A minibinder for a Chloroflexota serine/threonine-protein phosphatase

How does one small protein cover both greasy and highly charged surfaces? That is the problem posed by this site on a serine/threonine-protein phosphatase from Chloroflexota. It combines a hydrophobic N-terminal helix, a second helical patch where leucines and methionine mix with lysine, and a cluster of aspartates beside a loop. Our binder has 79 residues and four helices.

The target sequence: MKFLQKILLQPNQKTMADQSTPVELPDTSTQKPSNEIQPPSHPLPGMHVGKQSDVGRERERNEDSFLVVESVLHHDLGTESFGLFIVADGMGGHKKGELASSLAVREAANSILQDVYLPYLTNNQNANNRPLNEALVLAVEKANSAVLQHVPNGGTTLLLALVLGNNAYLAHVGDSRAYIFKDGVLKQITRDHSLAKKLQEMGQSAEETRHAQSVLYRAIGQGEPVEVDTHLQHLPPGSSLLLCSDGLWGMVDDAKLREILEAASTPQHACNQLIDHANQNGGRDNITAVVVSIGPKPEST

The starting binder: MEELFYELVEIIRTGSPKEIIKTFLELLKNLKDPEEYKLVAASYLYWIDNPEKIKNPTDEQVEKFEKKIERYSKFIVRK

All structures and changes in binding here come from a computer model that evaluates predicted interfaces, and none is measured. Each mutant is built on and compared with the best design so far, which we call the template.

1. We begin with methionine in place of Lys79, the binder's last residue. The lysine forms salt bridges with the target's Asp89, Asp175 and Asp246, rests against Met91 and Leu216, and makes a backbone hydrogen bond with Ser214. The change is predicted to weaken binding severely, and the template stays. Methionine finds no lasting contact, and nearby binder Val77 loses its backbone hydrogen bond to target Leu216. Without a positive charge to hold it among the aspartates, the tail probably comes loose.

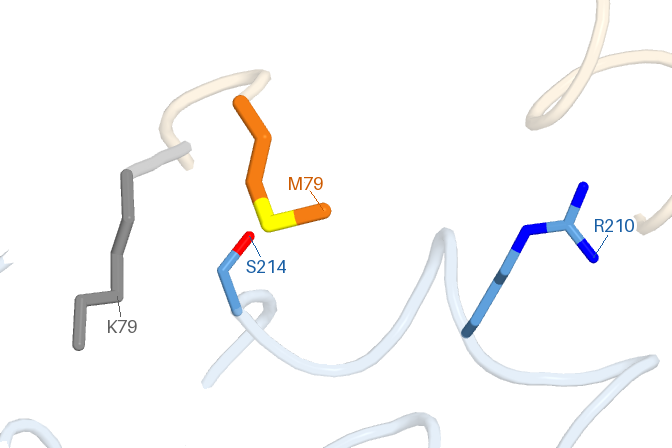
Methionine (orange) in place of Lys79 (gray), with target Arg210 and Ser214 (blue) and the old binder laid onto the new pose. Only one of the repeated predictions is pictured each time, with dashes for its possible hydrogen bonds; the description keeps to bonds found in a majority of the models.

2. Next comes methionine in place of Leu27, which lies in the binder's second helix against the target's Leu4, Ile7 and Leu8. This is predicted to be neutral, so we keep leucine. Methionine retains Leu4 and Ile7 and trades Leu8 for Phe3, apparently an even exchange of hydrophobic partners.

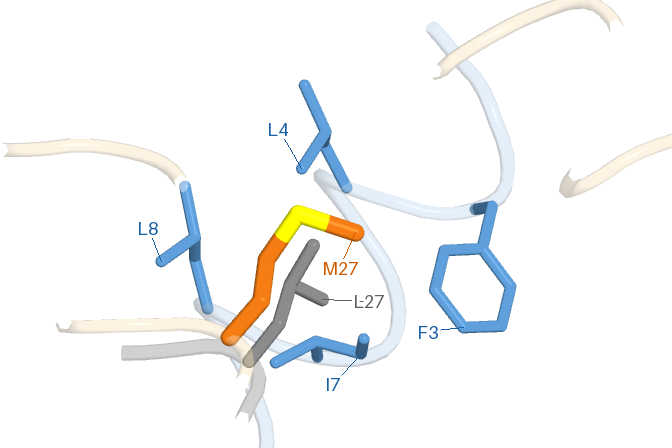
Methionine in place of Leu27, beside target Phe3, Leu4, Ile7 and Leu8.

3. In the binder's fourth helix, consider leucine in place of Phe65, which has no steady contact with the target. The mutant outperforms the template in silico and replaces it. Leucine makes no steady contact either, but binder Tyr37 now meets target Leu195, Lys74 meets Gln222, and Arg78 meets Val215. The effect seems indirect, perhaps an adjustment in how the helices sit together.

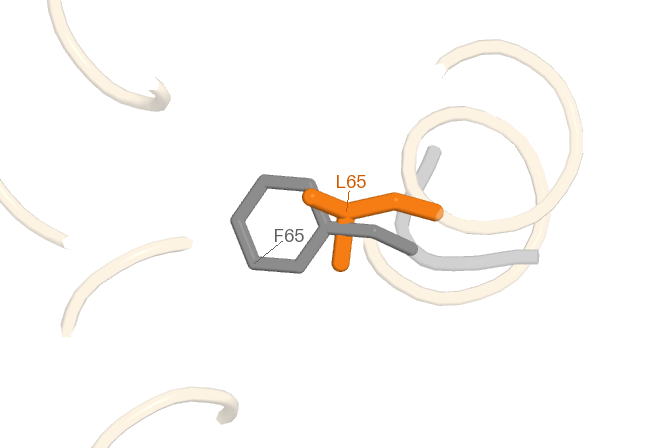
Leucine in place of Phe65, with no target residue near enough to draw.

4. The first helix receives lysine in place of Leu4, a residue that leans on the target's Phe3. The change is predicted to be harmful and is dropped. Lysine holds no steady contact, the binder shifts its pose, and binder Glu7 loses hydrogen bonds to the backbone of target Lys2 and Phe3. A charged side chain is probably a poor partner for the aromatic ring.

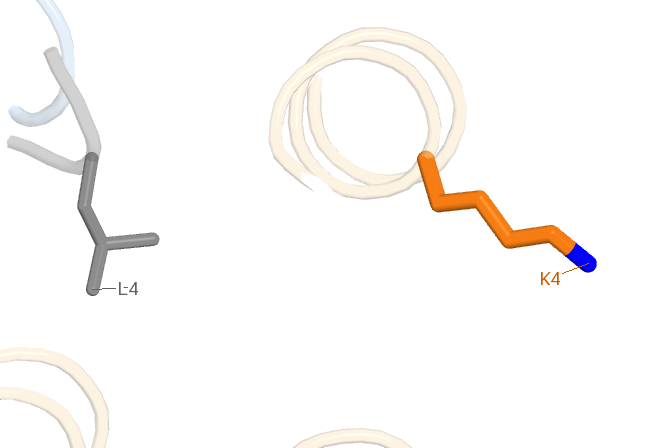
Lysine in place of Leu4, with the old binder laid onto the new pose and no target residue near enough to draw.

5. Now take arginine in place of Leu45, in the third helix, where the leucine nestles against target Leu195, Lys198 and Tyr217. This mutant underperforms in silico, and leucine stays. Arginine gains a salt bridge with target Glu227, but it gives up Leu195 and brings its charge close to Lys198 and Arg218. Repulsion and lost hydrophobic contact likely outweigh the new ion pair.

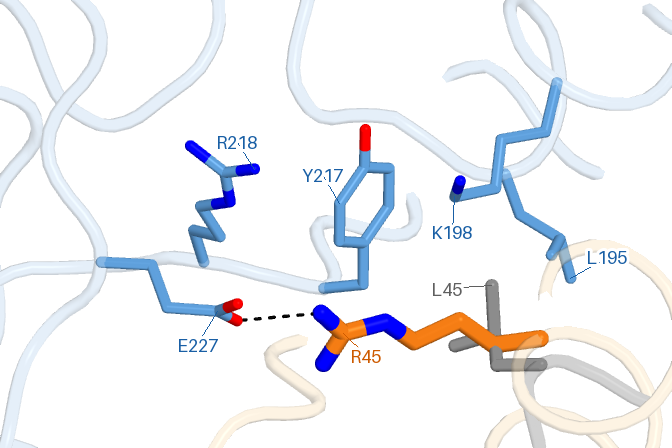
Arginine in place of Leu45, among target Leu195, Lys198, Tyr217, Arg218 and Glu227.

6. The loop after the second helix gets valine in place of Lys32, which has no lasting partner on the target. The change is predicted to be strongly deleterious, and we discard it. Valine has no partner either, yet the pose moves and binder Glu7 loses hydrogen bonds to the backbone of target Phe3 and Leu4. Local contacts do not explain this, although a beta-branched residue might reshape the loop.

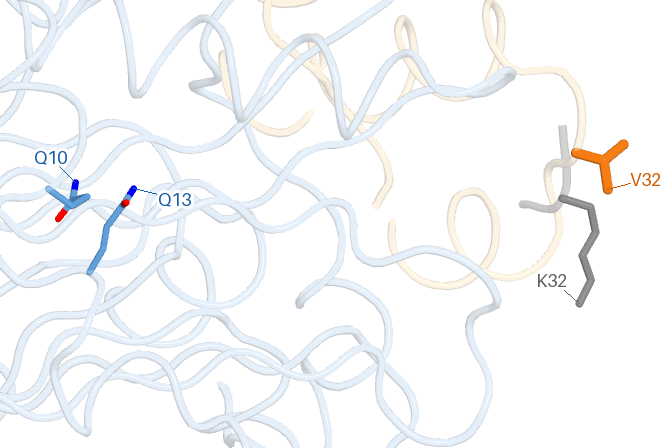
Valine in place of Lys32, near target Gln10 and Gln13.

7. Here we have leucine in place of Tyr44, together with glutamate in place of Lys64. The tyrosine, in the third helix, touches target Leu199, while the lysine, in the fourth, has no steady target contact. The pair is predicted to strengthen binding, and both changes enter the template. Leu44 reaches Leu195 as well as Leu199, and binder Ile21 and Ile48 also close onto Leu199, though binder Glu7 loses some hold on the target's N-terminus. Glu64 stays off the interface. A smaller aliphatic residue may let this patch fit more snugly, but we cannot divide the credit between the changes.

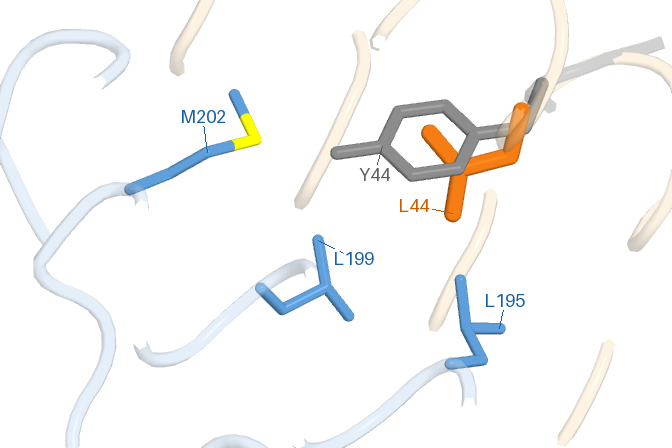
Leucine in place of Tyr44, facing target Leu195, Leu199 and Met202.

8. One turn back along the third helix, we try leucine in place of Ala41, which only grazes target Val215. The predicted weakening of binding is large, so alanine remains. Leucine does contact Leu195 and Val215, but binder Tyr37 parts from Val215, Ile48 from Leu199, and Ile76 from Tyr217. The extra bulk seems to act as a wedge that pushes the surrounding surfaces apart.

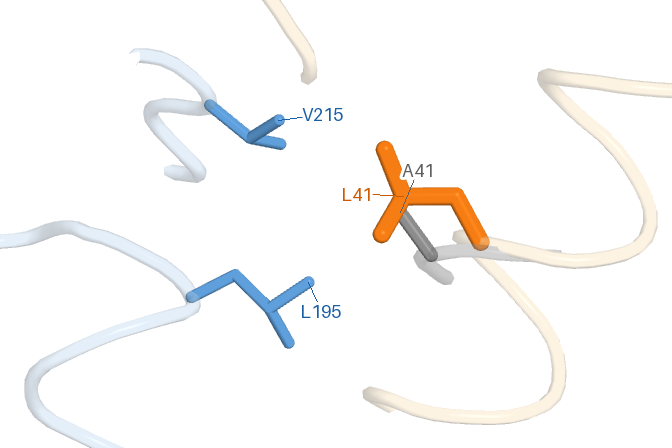
Leucine in place of Ala41, beside target Leu195 and Val215.

9. A charge reversal puts glutamate in place of Arg71, a fourth-helix residue without a steady target contact. It is predicted to be harmless but brings no gain, and the template stands. Glutamate also leaves the target alone, which may be why the charge matters so little.

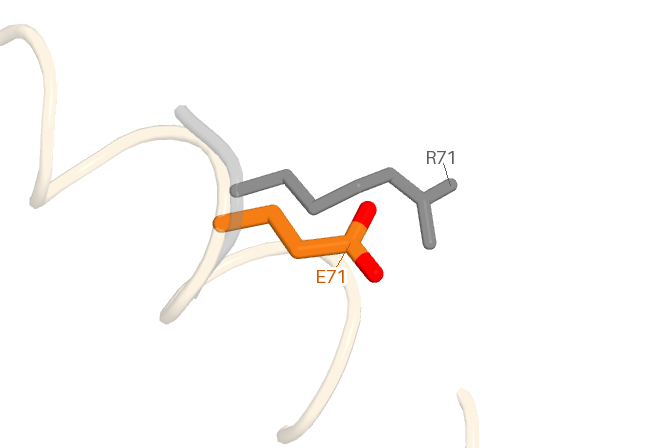
Glutamate in place of Arg71, with no target residue near enough to draw.

10. At the end of that helix comes arginine in place of Phe75, whose ring lies against target Gln222 and Gly223. Predicted binding is essentially unchanged, and we retain phenylalanine. Arginine instead hydrogen-bonds to the backbone of Glu224 and Pro225. This target loop appears to accept polar contacts about as readily as an aromatic ring.

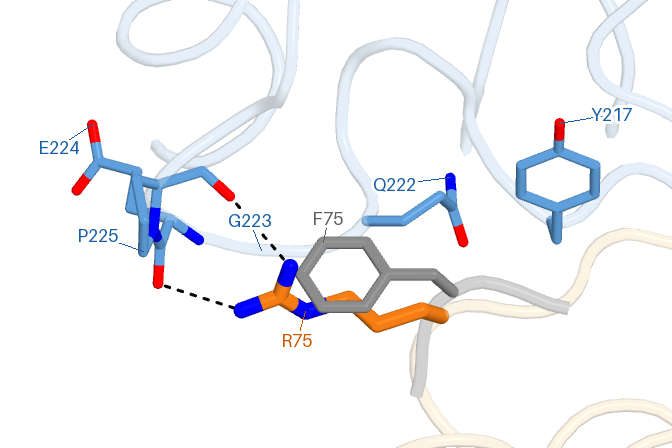
Arginine in place of Phe75, near target Tyr217 and the loop from Gln222 to Pro225.

11. This mutant combines histidine in place of Lys29 with phenylalanine in place of Leu31. The lysine, in the second helix, touches target Lys14 and His211, and the leucine, in the following loop, touches Ile7. The mutant performs on a par with the template in silico, so neither change is kept. His29 holds only His211, while Phe31 adds Phe3 to Ile7. Elsewhere, binder Tyr37 and Ile48 slip off target Val215 and Leu199, so gains and losses may cancel.

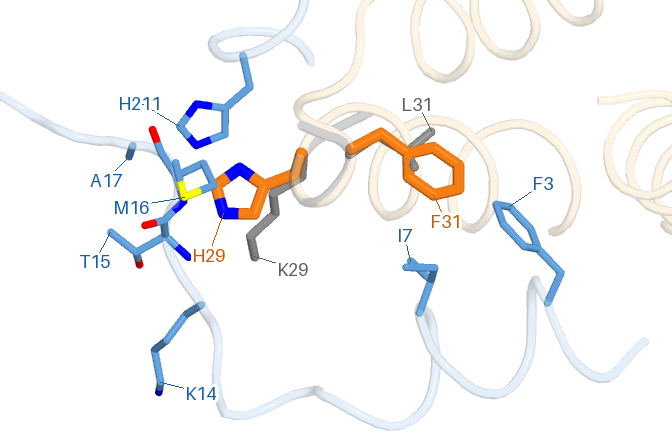
Histidine in place of Lys29 and phenylalanine in place of Leu31, near target Phe3, Ile7, Lys14 and His211.

12. Back in the fourth helix, we put tyrosine in place of Glu66, which has no steady contact with the target. The change is predicted to be beneficial, and this mutant becomes the template. Tyrosine does not engage the target either, and the added contact is elsewhere, between the binder's Leu4 and the target's Leu4. That hardly explains the result, which may reflect an effect on the binder's own fold.

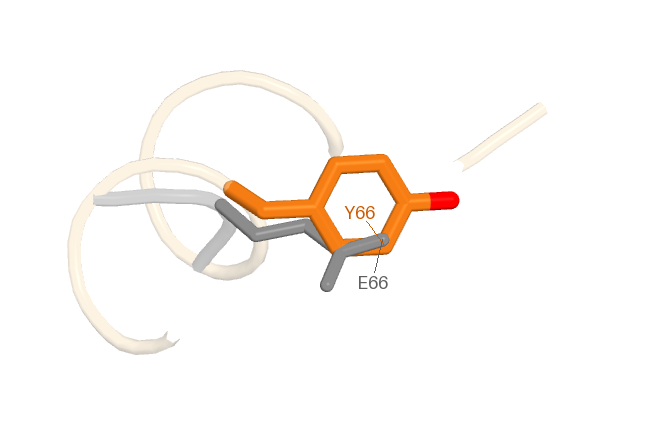
Tyrosine in place of Glu66, with no target residue near enough to draw.

13. Next we pair tyrosine in place of Glu36 with arginine in place of Lys79. The glutamate, in the third helix, rests on target Phe3, and the lysine bridges Asp89, Asp175 and Asp246. Together they are predicted to be neutral, and neither is adopted. Tyr36 touches both Phe3 and Ile7, while binder Leu27 loses Ile7. Arg79 preserves the lysine's salt bridges, packing and backbone hydrogen bond. Set beside the methionine mutant, this suggests that positive charge is what the aspartates need.

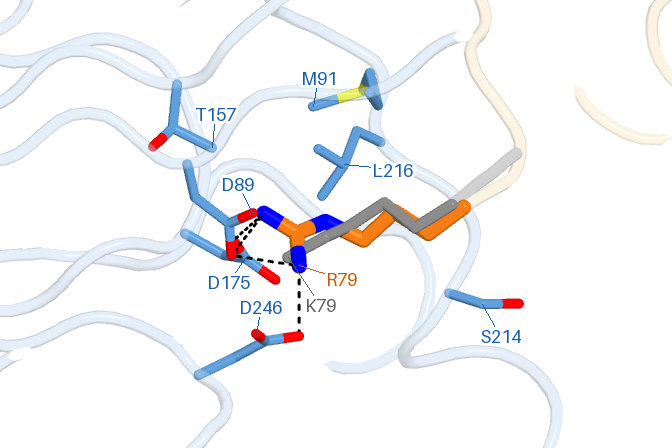
Arginine in place of Lys79, with target Asp89, Asp175, Asp246, Met91, Ser214 and Leu216.

14. We return to the first helix for phenylalanine in place of Leu4, which now touches target Phe3 and Leu4. The model predicts no real difference in binding, so leucine stays. The new ring contacts Phe3 alone. Since phenylalanine is tolerated and lysine is not, hydrophobic character probably matters more here than exact shape.

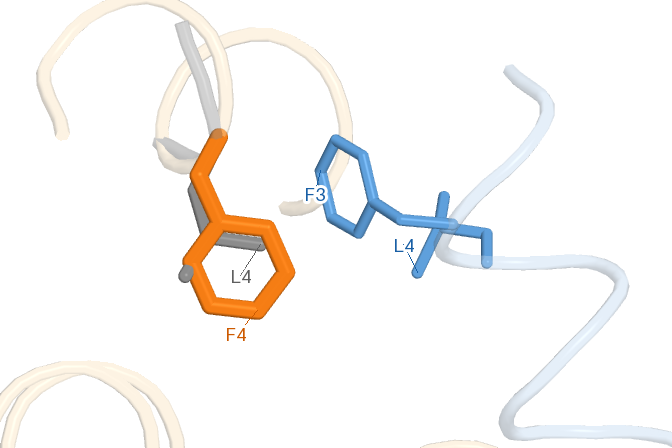
Phenylalanine in place of Leu4, beside target Phe3 and Leu4.

15. Now we have leucine in place of Glu36, which touches target Phe3, and tyrosine in place of Phe75, which touches Gln222 and Gly223. The combination is predicted to be neither helpful nor harmful and is not carried forward. Leu36 still meets Phe3. Tyr75 lies against Gly223 and Pro225 and hydrogen-bonds to the backbone of Glu224 and Pro225. As with arginine, these bonds bring no evident gain, perhaps because water serves that backbone equally well.

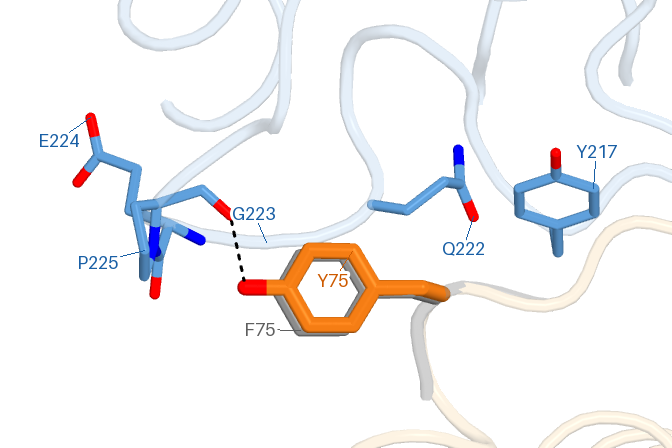
Tyrosine in place of Phe75, near target Tyr217 and the loop from Gln222 to Pro225.

16. Consider glycine in place of Glu7, in the first helix, with lysine in place of Asn30, in the second. The glutamate touches target Leu4 and hydrogen-bonds to its backbone, while the asparagine only brushes Ile7, Gln10, Pro11 and Asn12. In silico the mutant is level with the template, which we keep. Gly7 makes only glancing contact, whereas Lys30 lies along target Ile7 and Leu8 and hydrogen-bonds to their backbone and that of Gln10. A new hold on this helix may offset the lost one.

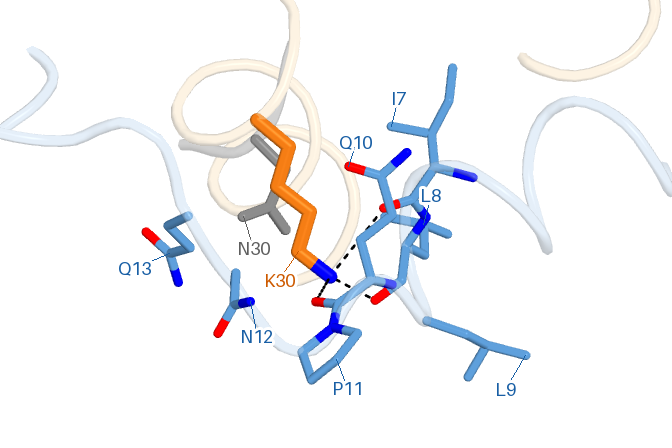
Lysine in place of Asn30, alongside the target stretch from Ile7 to Gln13.

17. In the second helix we put leucine in place of Ile21, which contacts target Leu199, Met202 and Gln204. The change is predicted to weaken binding, and isoleucine is retained. Leucine keeps only Gln204. The two side chains are isomers, so the position of the branch likely decides whether the hydrophobic partners are reached.

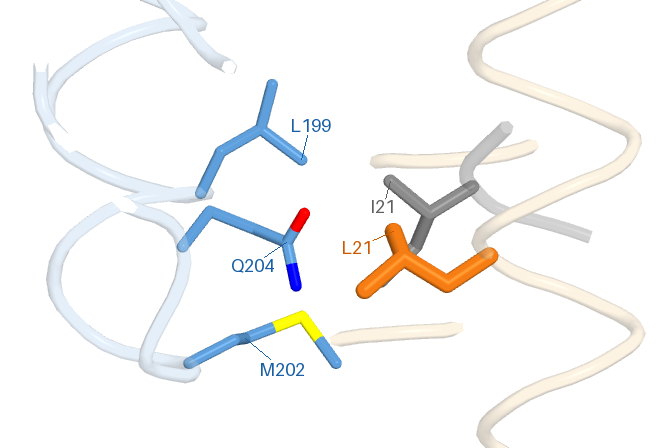
Leucine in place of Ile21, near target Leu199, Met202 and Gln204.

The best design is therefore mutant 12, carrying leucine in place of Tyr44, glutamate in place of Lys64, leucine in place of Phe65 and tyrosine in place of Glu66. It far outperforms the starting binder in silico, and its interface is predicted with confidence.

Its sequence: MEELFYELVEIIRTGSPKEIIKTFLELLKNLKDPEEYKLVAASLLYWIDNPEKIKNPTDEQVEELYKKIERYSKFIVRK

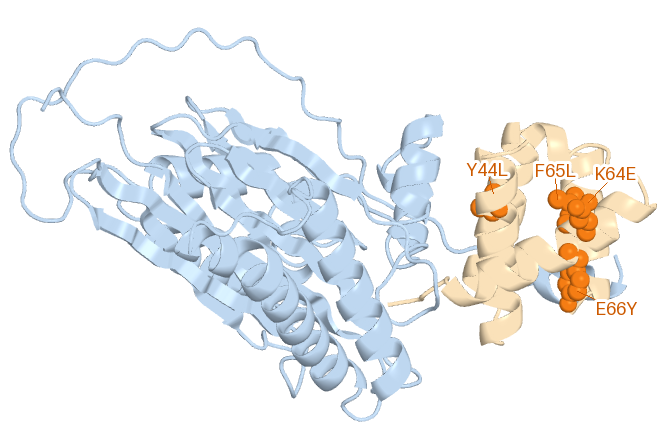
The whole final complex, with the target pale blue, the binder pale orange and the side chains that differ from the start as orange spheres.

So what does this target want? The predictions favor a positive residue, lysine or arginine, at binder position 79, facing target Asp89, Asp175 and Asp246, with the adjoining tail hydrogen-bonded to the target's backbone. Across target Leu195, Leu199, Met202 and Val215, they favor closely fitted aliphatic residues: isoleucine at binder position 21, leucine at 45, a small alanine at 41, and probably leucine at 44. The target's N-terminal helix suits hydrophobic partners at binder positions 4 and 27, with some freedom of shape.

Binder positions 36, 71 and 75 appear permissive, while Leu65 and Tyr66 are favored without any steady target contact. The predictions argue against removing the charge at 79, putting positive charge at 4 or 45, adding bulk at 41, moving the branch at 21, or placing valine in the loop at 32.